# Variants of a minibinder against the bacterial putative HNH nuclease YajD

The starting design was a helical minibinder of 90 residues, modelled against a loop of YajD, a putative HNH nuclease from bacteria.

Starting design: SEEFAAMMRAMNELGEVNPGLKRDTDRATRLYERGEEDLDGLTDAMSEALTERASDEQIDRFEARLREDLGDAADAFRNFIIGVRREKRQ

Target: MIIYKLCKCGKKIETHLRKCKDCDKTYKMITNKNYDLFKRNKESAKFYNSSEWRKLRTIFINKNPFCFNCGKLAKIVDHIIPIKQGGDRLNQDNLQSLCIKCHNEKTKKELKG

This is the structural model for those sequences.
């Protein structure tokens, strides 16, 4: 005899299940997205700690000491097209120097998408 | 660094014909040398001095003097000069 209960979404499911097929698919998509985000953040930190990046950043900021946006002294070498969006990691054409304020404003805009 | 030394030489040259720039440059230099101001403060003071006291022709001369001293390395000042010109228009 099969005994039924309701899923969180209201669909009828067998009592041994935690969620319906549609809710389970959504759950799995969310957990895979969270794992992918964690993995990308770990890879990003590895790149920014690399000797290749540190050498390039130093060369670039010495040649470009002023913020591209406001002209004040720069503190950050920023990727114009973020690496996470397919921007080239080491191409100087994809780099700009920014002050902290302008970098924070750019980061805000990218999060709001 | 050679770039910031060239900036100060260019400012000192303008100060020979612009007493306001001379006063601003001398004050900022003293604060920097005494450790009361850092490089951020020095460059902000020079940007403000050019914005408030320099004519367009003097800003052009500032840029030309940087080019004379630094050659292609004067490109380091592109954003600084753009910022000064933008702020003057406001």
């Amino acid at each position: 005899m099969i005994i039924y209960k309701l899923c969180k979404c209201g669909k009828k499911i067998e009592t041994h299940l935690r969620k319906c097929k549609d809710c389970d698919k959504t759950y799995k998509m969310i957990t895979n997205k969270n794992y992918d985000l964690f993995k990308r953040n770990k890879e990003s930190a590895k790149f920014y700690n690399s000797s290749e990046w540190r050498k390039l950043r130093t060369i670039f900021i010495n040649k470009n000491p002023f913020c591209f946006n406001c002209g004040k002294l720069a503190k950050i070498v920023d990727h114009i097209i973020p690496i996470k969006q397919g921007g080239d990691r080491l191409n100087q054409d994809n780099l700009q120097s920014l002050c902290i304020k302008c970098h924070n404003e750019k980061t805000k805009k990218e999060l709001k998408g | 660094s050679e770039e910031f030394a060239a900036m100060m030489r260019a400012m000192n040259e303008l100060g020979e014909v612009n007493p306001g720039l001379k006063r601003d440059t001398d004050r900022a230099t003293r604060l920097y040398e005494r450790g009361e101001e850092d490089l951020d403060g020095l460059t902000d003071a020079m940007s403000e001095a050019l914005t408030e006291r320099a004519s367009d022709e003097q800003i052009d001369r500032f840029e030309a003097r940087l080019r004379e001293d630094l050659g292609d390395a004067a490109d380091a000042f592109r954003n600084f000069i753009i910022g000064v010109r933008r702020e003057k228009r406001q």

The structures and effects on binding described here are computed estimates, presumably sensible ones, and none was measured.

Binder F4, T43, F77 and F80, drawn from helices 1, 3 and 5, gathered around target F66. Binder F4, L39 and D40 lay against target L73, and D40 also formed a salt bridge with target K75. Along helix 5, A76 met target P65, while N79 and R86 made hydrogen bonds to the backbone of target F66 and N69, respectively. Below, residues belong to the binder unless marked as the target's.

## 1. A76D

A76D sharply decreased predicted affinity relative to the starting design. The alanine had rested against target P65, and with aspartate the binder could not be placed reliably. A carboxylate probably loses water beside the proline ring without gaining a suitable partner.

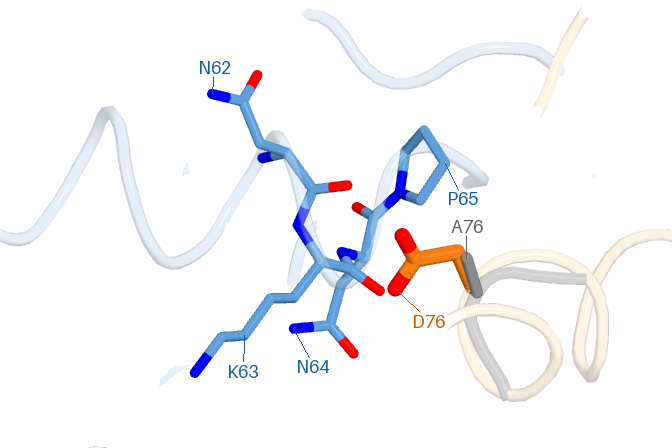
A76D laid onto the earlier pose near target K63 and P65, with the old side chain in gray, the new one in orange and target residues in blue. These views use one predicted model apiece and draw its polar contacts as dashes; the text follows the consensus of the predictions, so the two can differ.

## 2. N79P

N79P increased predicted affinity, giving the best design so far. The asparagine had contacted target F66, C67 and F68. Proline gave up the hydrogen bond and the contact with target C67 but stayed against both phenylalanines. Its rigid, nonpolar ring may suit this aromatic surface better than an amide does.

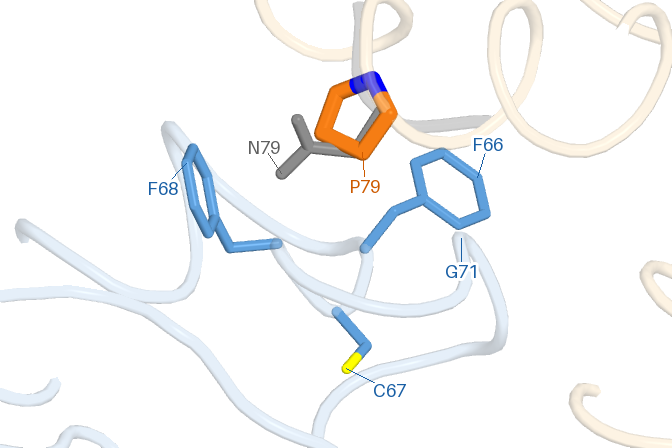
N79P beside target F66, C67 and F68.

## 3. L39V+F77H

Adding L39V+F77H to the N79P design caused a large decrease in predicted affinity. L39 had covered target L73 and F77 had met target F66, but the variant had no dependable binding position. Either the shorter reach of valine or the polarity of histidine could have weakened these hydrophobic contacts.

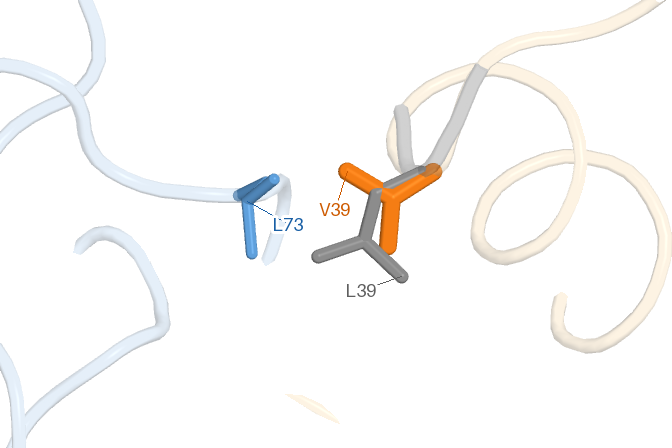
L39V overlaid on the earlier pose beside target L73.

## 4. L39S+F80Y

Predicted affinity fell steeply with L39S+F80Y, and the binder's placement became uncertain. Serine removed most of the nonpolar side chain next to target L73, while tyrosine added a hydroxyl to a ring that had lain against target F66. Both are plausible costs, and this design could not separate them.

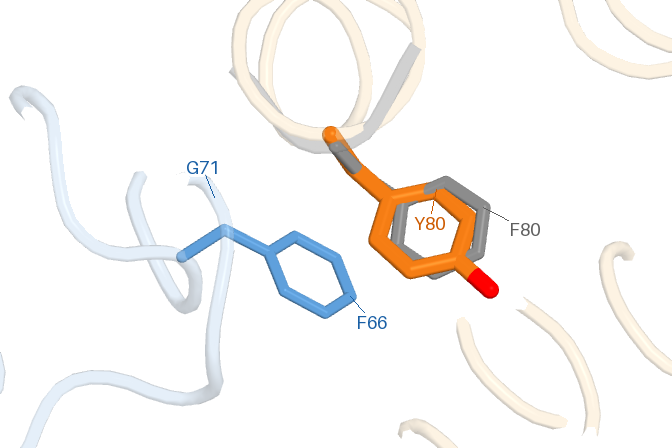
F80Y overlaid on the earlier pose near target F66 and G71.

## 5. D44R

D44R greatly decreased predicted affinity. In the best design so far, D44 on helix 3 formed a salt bridge with target K72, whereas arginine yielded no convincing complex. Reversing the charge presumably turned attraction to the lysine into repulsion.

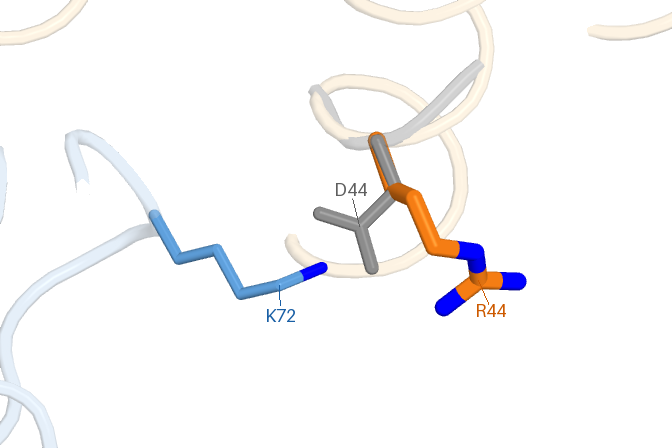
D44R superimposed on the earlier pose next to target K72.

## 6. F77L

With F77L, predicted affinity decreased. Leucine still reached target F66, and M7 on helix 1 gained a contact with the same ring. The smaller aliphatic side chain probably replaced only part of the packing between two aromatic rings, and F77 stayed.

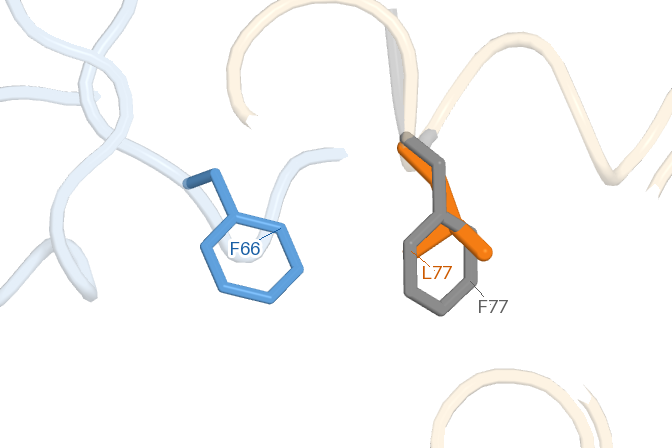
F77L against target F66.

## 7. E3H

E3H increased predicted affinity and joined N79P in the best design so far. The glutamate, near the start of helix 1, had only grazed target N62, whereas histidine settled against target P65. The gain may reflect added cover for the proline's nonpolar ring.

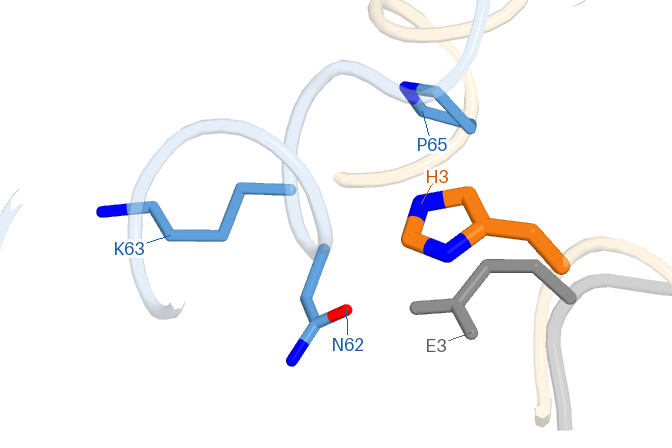
E3H near target N62, K63 and P65.

## 8. D44P+A76M

The pair D44P+A76M decreased predicted affinity. Proline removed the salt bridge with target K72 and may have strained helix 3. Methionine pressed against target K63 and P65, which A76 by now only brushed. Elsewhere, H3 lost target P65, and F4 and D40 lost target L73, suggesting a shift that either change could have caused.

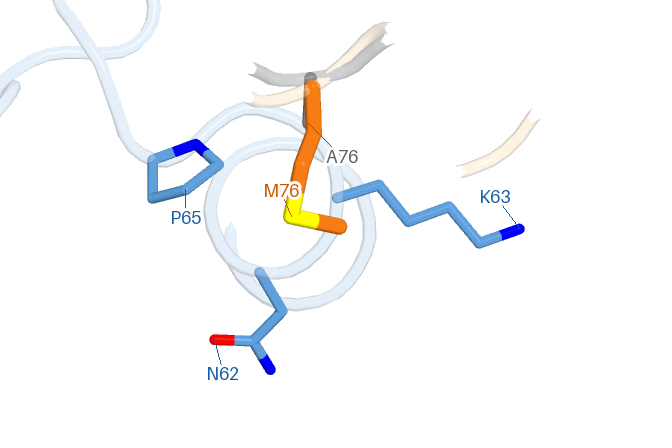
A76M beside target K63 and P65.

## 9. H3L+D40E

Predicted affinity increased with H3L+D40E, and both changes were carried forward with N79P. Leucine kept the contact with target P65 using a wholly nonpolar side chain. Glutamate preserved the contact with target L73 and the salt bridge to target K75, and its longer chain also lay along that lysine. Neither change was made alone, so their shares of the gain are unknown.

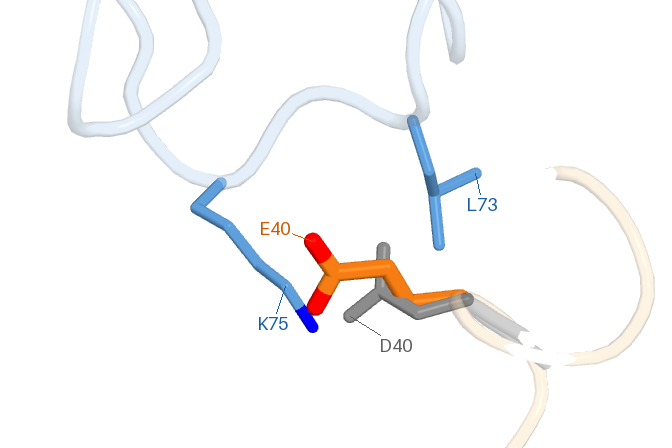
D40E beside target L73 and K75.

## 10. F77V+F80H

F77V+F80H produced a large drop in predicted affinity. Both phenylalanines had been seated against target F66, and without them no reliable arrangement emerged. A small branched side chain and a polar ring together probably made a poor enclosure for that residue.

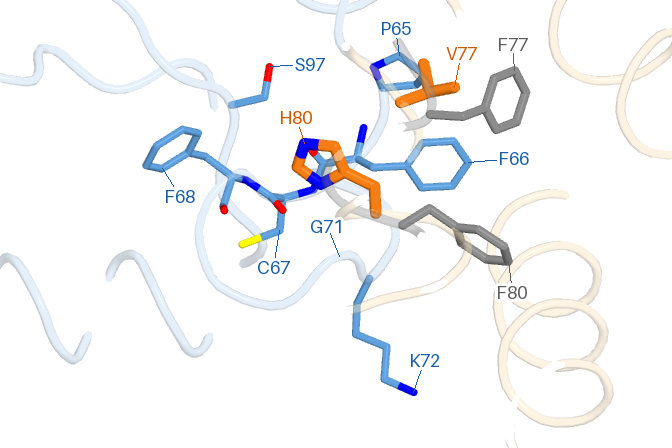
F77V+F80H laid onto the earlier pose near target P65, F66, C67 and F68.

## 11. A76V

A76V decreased predicted affinity. Valine made firmer contact with target K63 and P65 than alanine had, but F4 lost its contact with target P65. Added bulk here seems to interfere with neighbouring packing, even when it is nonpolar.

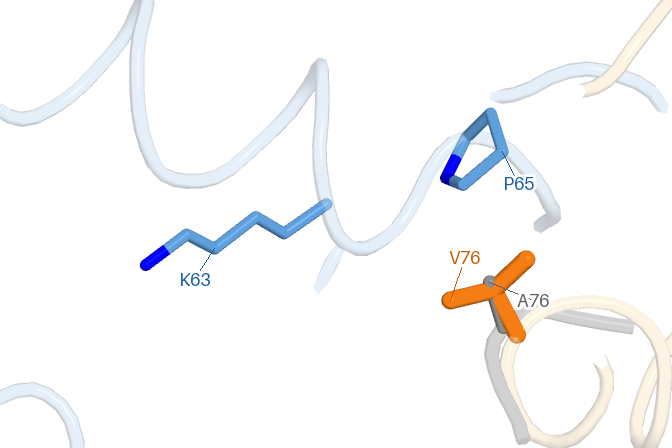
A76V next to target K63 and P65.

## 12. S47T

S47T left predicted affinity about the same and was not kept. The serine on helix 3 had skimmed target K72, and threonine made no lasting contact. L39 and E40 lost their packing against target L73, and E40 also against target K75, without an evident cost.

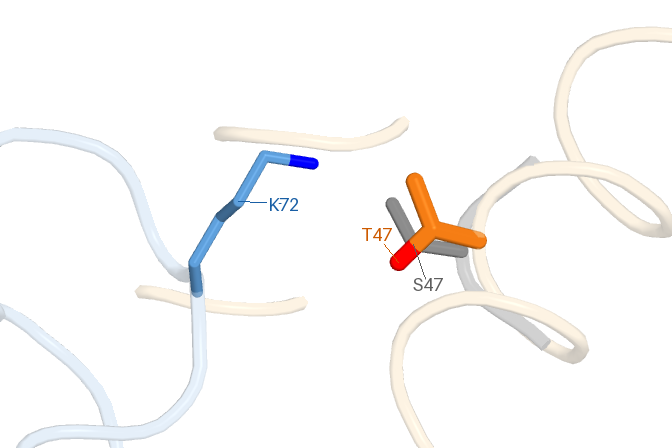
S47T near target K72.

## 13. G83D

Predicted affinity decreased sharply with G83D. The glycine on helix 5 had lightly touched target C70, and the aspartate variant could not be positioned with confidence. A charged group so close to the target loop may have been poorly solvated or repelled by backbone carbonyls.

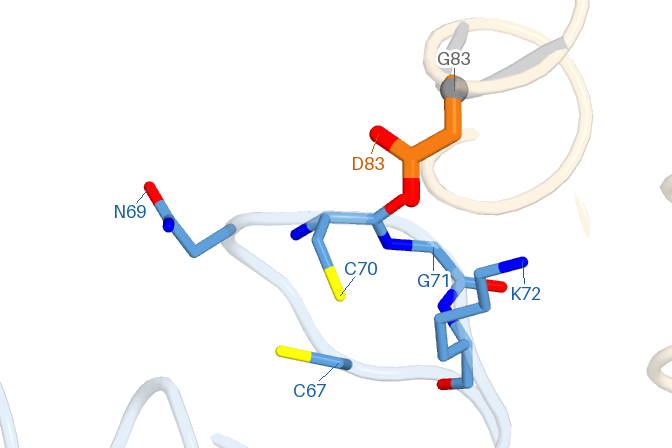
G83D overlaid on the earlier pose near target N69, C70 and G71.

## 14. L31A+Q58E

L31A+Q58E had no clear effect on predicted affinity, and the best design so far stood. These positions, on helices 2 and 4, had no persistent contact with the target before or after. E40 lost its packing against target K75, again with little consequence.

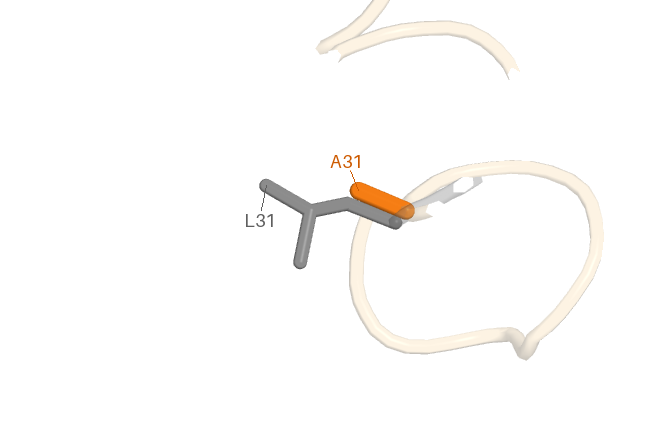
L31A, with no target residue near enough to be drawn.

## 15. D44Q+A76E

A large decrease in predicted affinity followed D44Q+A76E, which left the binding geometry unresolved. Glutamine removed the charge that had paired with target K72, and glutamate introduced an acid near target P65. The result resembled that of A76D, although either change could have contributed.

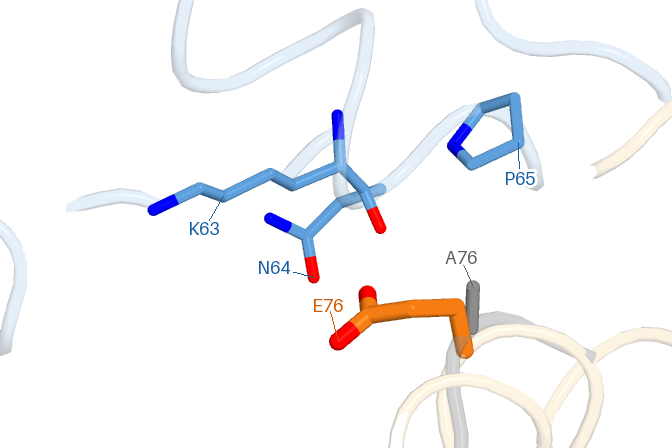
A76E superimposed on the earlier pose near target K63, N64 and P65.

## 16. A76Q+G83Y

A76Q+G83Y decreased predicted affinity. Where the small residues had made only glancing contact, glutamine leaned on target K63 and tyrosine on target C70 and G71, while E40 lost its packing against target K75. A large ring could therefore be accommodated at position 83, but crowding at either site may have outweighed the new contacts.

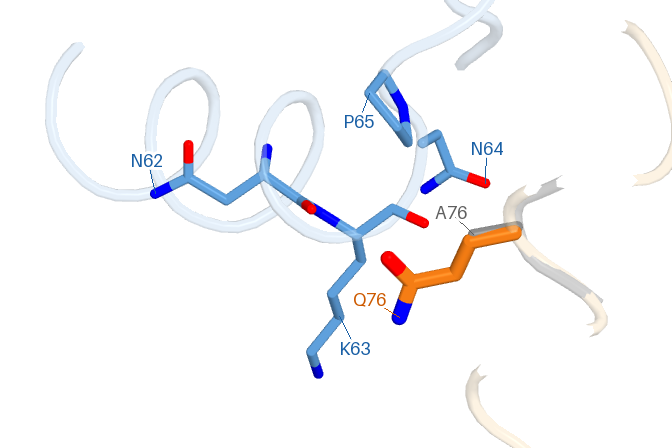
A76Q near target N62, K63, N64 and P65.

## 17. D26E

Predicted affinity was essentially unchanged by D26E, which was not carried forward. Neither acid at this helix 2 position engaged the target steadily, and the charge was conserved.

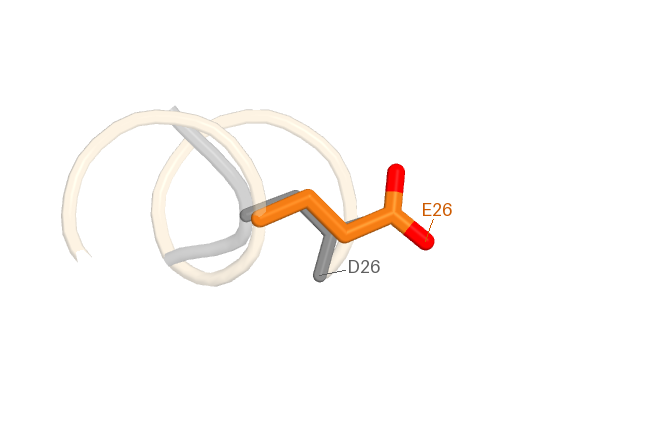
D26E, with no target residue within drawing range.

## 18. E40K

E40K made little difference to predicted affinity, and E40 was retained. Lysine only grazed target L73 and K75, the salt bridge disappeared, and F4 and L39 also came away from target L73. The contacts do not explain why this cost so little, but the salt bridge appears dispensable.

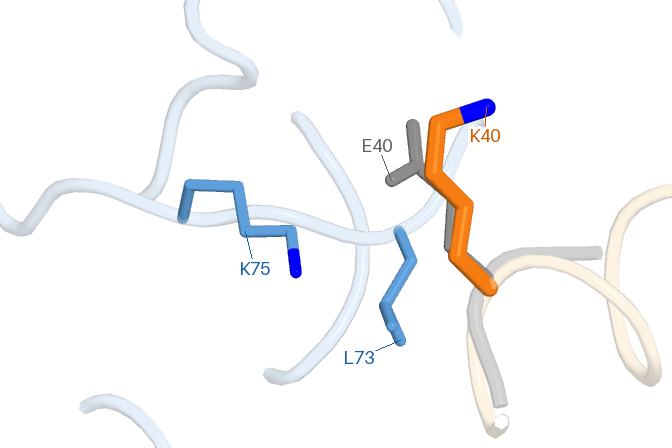
E40K beside target L73 and K75.

## 19. A76S

With A76S, predicted affinity held about level, and the change was not kept. In place of alanine's light contacts, serine formed a hydrogen bond to the backbone of target K63. It was probably small enough to fit, with the new bond roughly repaying the cost of taking its hydroxyl out of water.

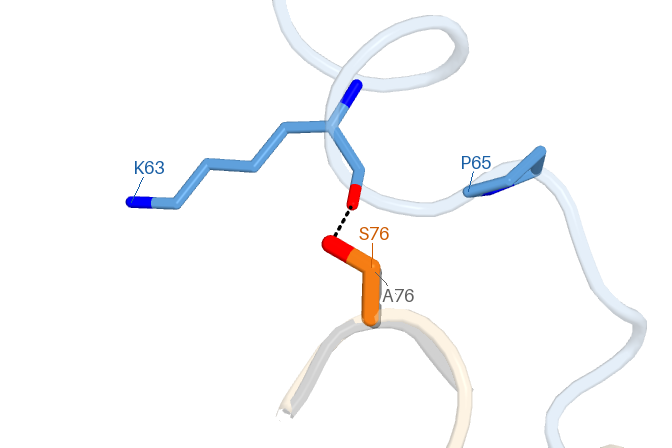
A76S next to target K63 and P65.

## The best design and what the target favors

Design 9 ranked best overall, with predicted affinity far above that of the starting design and a confidently modelled interface. It differed from the start by E3L+D40E+N79P.

Final design: SELFAAMMRAMNELGEVNPGLKRDTDRATRLYERGEEDLEGLTDAMSEALTERASDEQIDRFEARLREDLGDAADAFRPFIIGVRREKRQ

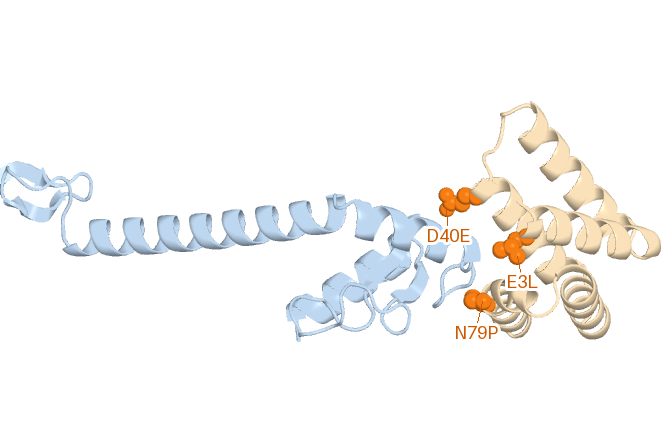
The whole final complex, with the target in pale blue, the binder in pale orange and the side chains changed by E3L+D40E+N79P as orange spheres.

The predictions favor a hydrophobic enclosure for target F66, formed by phenylalanines at 77 and 80 with support from M7 and T43. Every design that replaced either phenylalanine fared worse, although only F77L did so in isolation. Around this centre, they favor proline at 79 against target F68 and a side chain at 3, such as leucine or histidine, that can cover target P65. F4 and L39 supplied nonpolar contact with target L73, and R86 bonded to the backbone of target N69, but none of the three was varied alone.

Of the two salt bridges, the one from D44 to target K72 appears to matter more: all designs lacking that acid lost predicted affinity, whereas position 40 tolerated charge reversal. Position 76 is best kept small and uncharged, as alanine or serine, and glycine remained the preferred residue at 83. The predictions argue against acids at 76 or 83, bulk at 76, a positive charge at 44, and smaller or more polar replacements for the rings around target F66.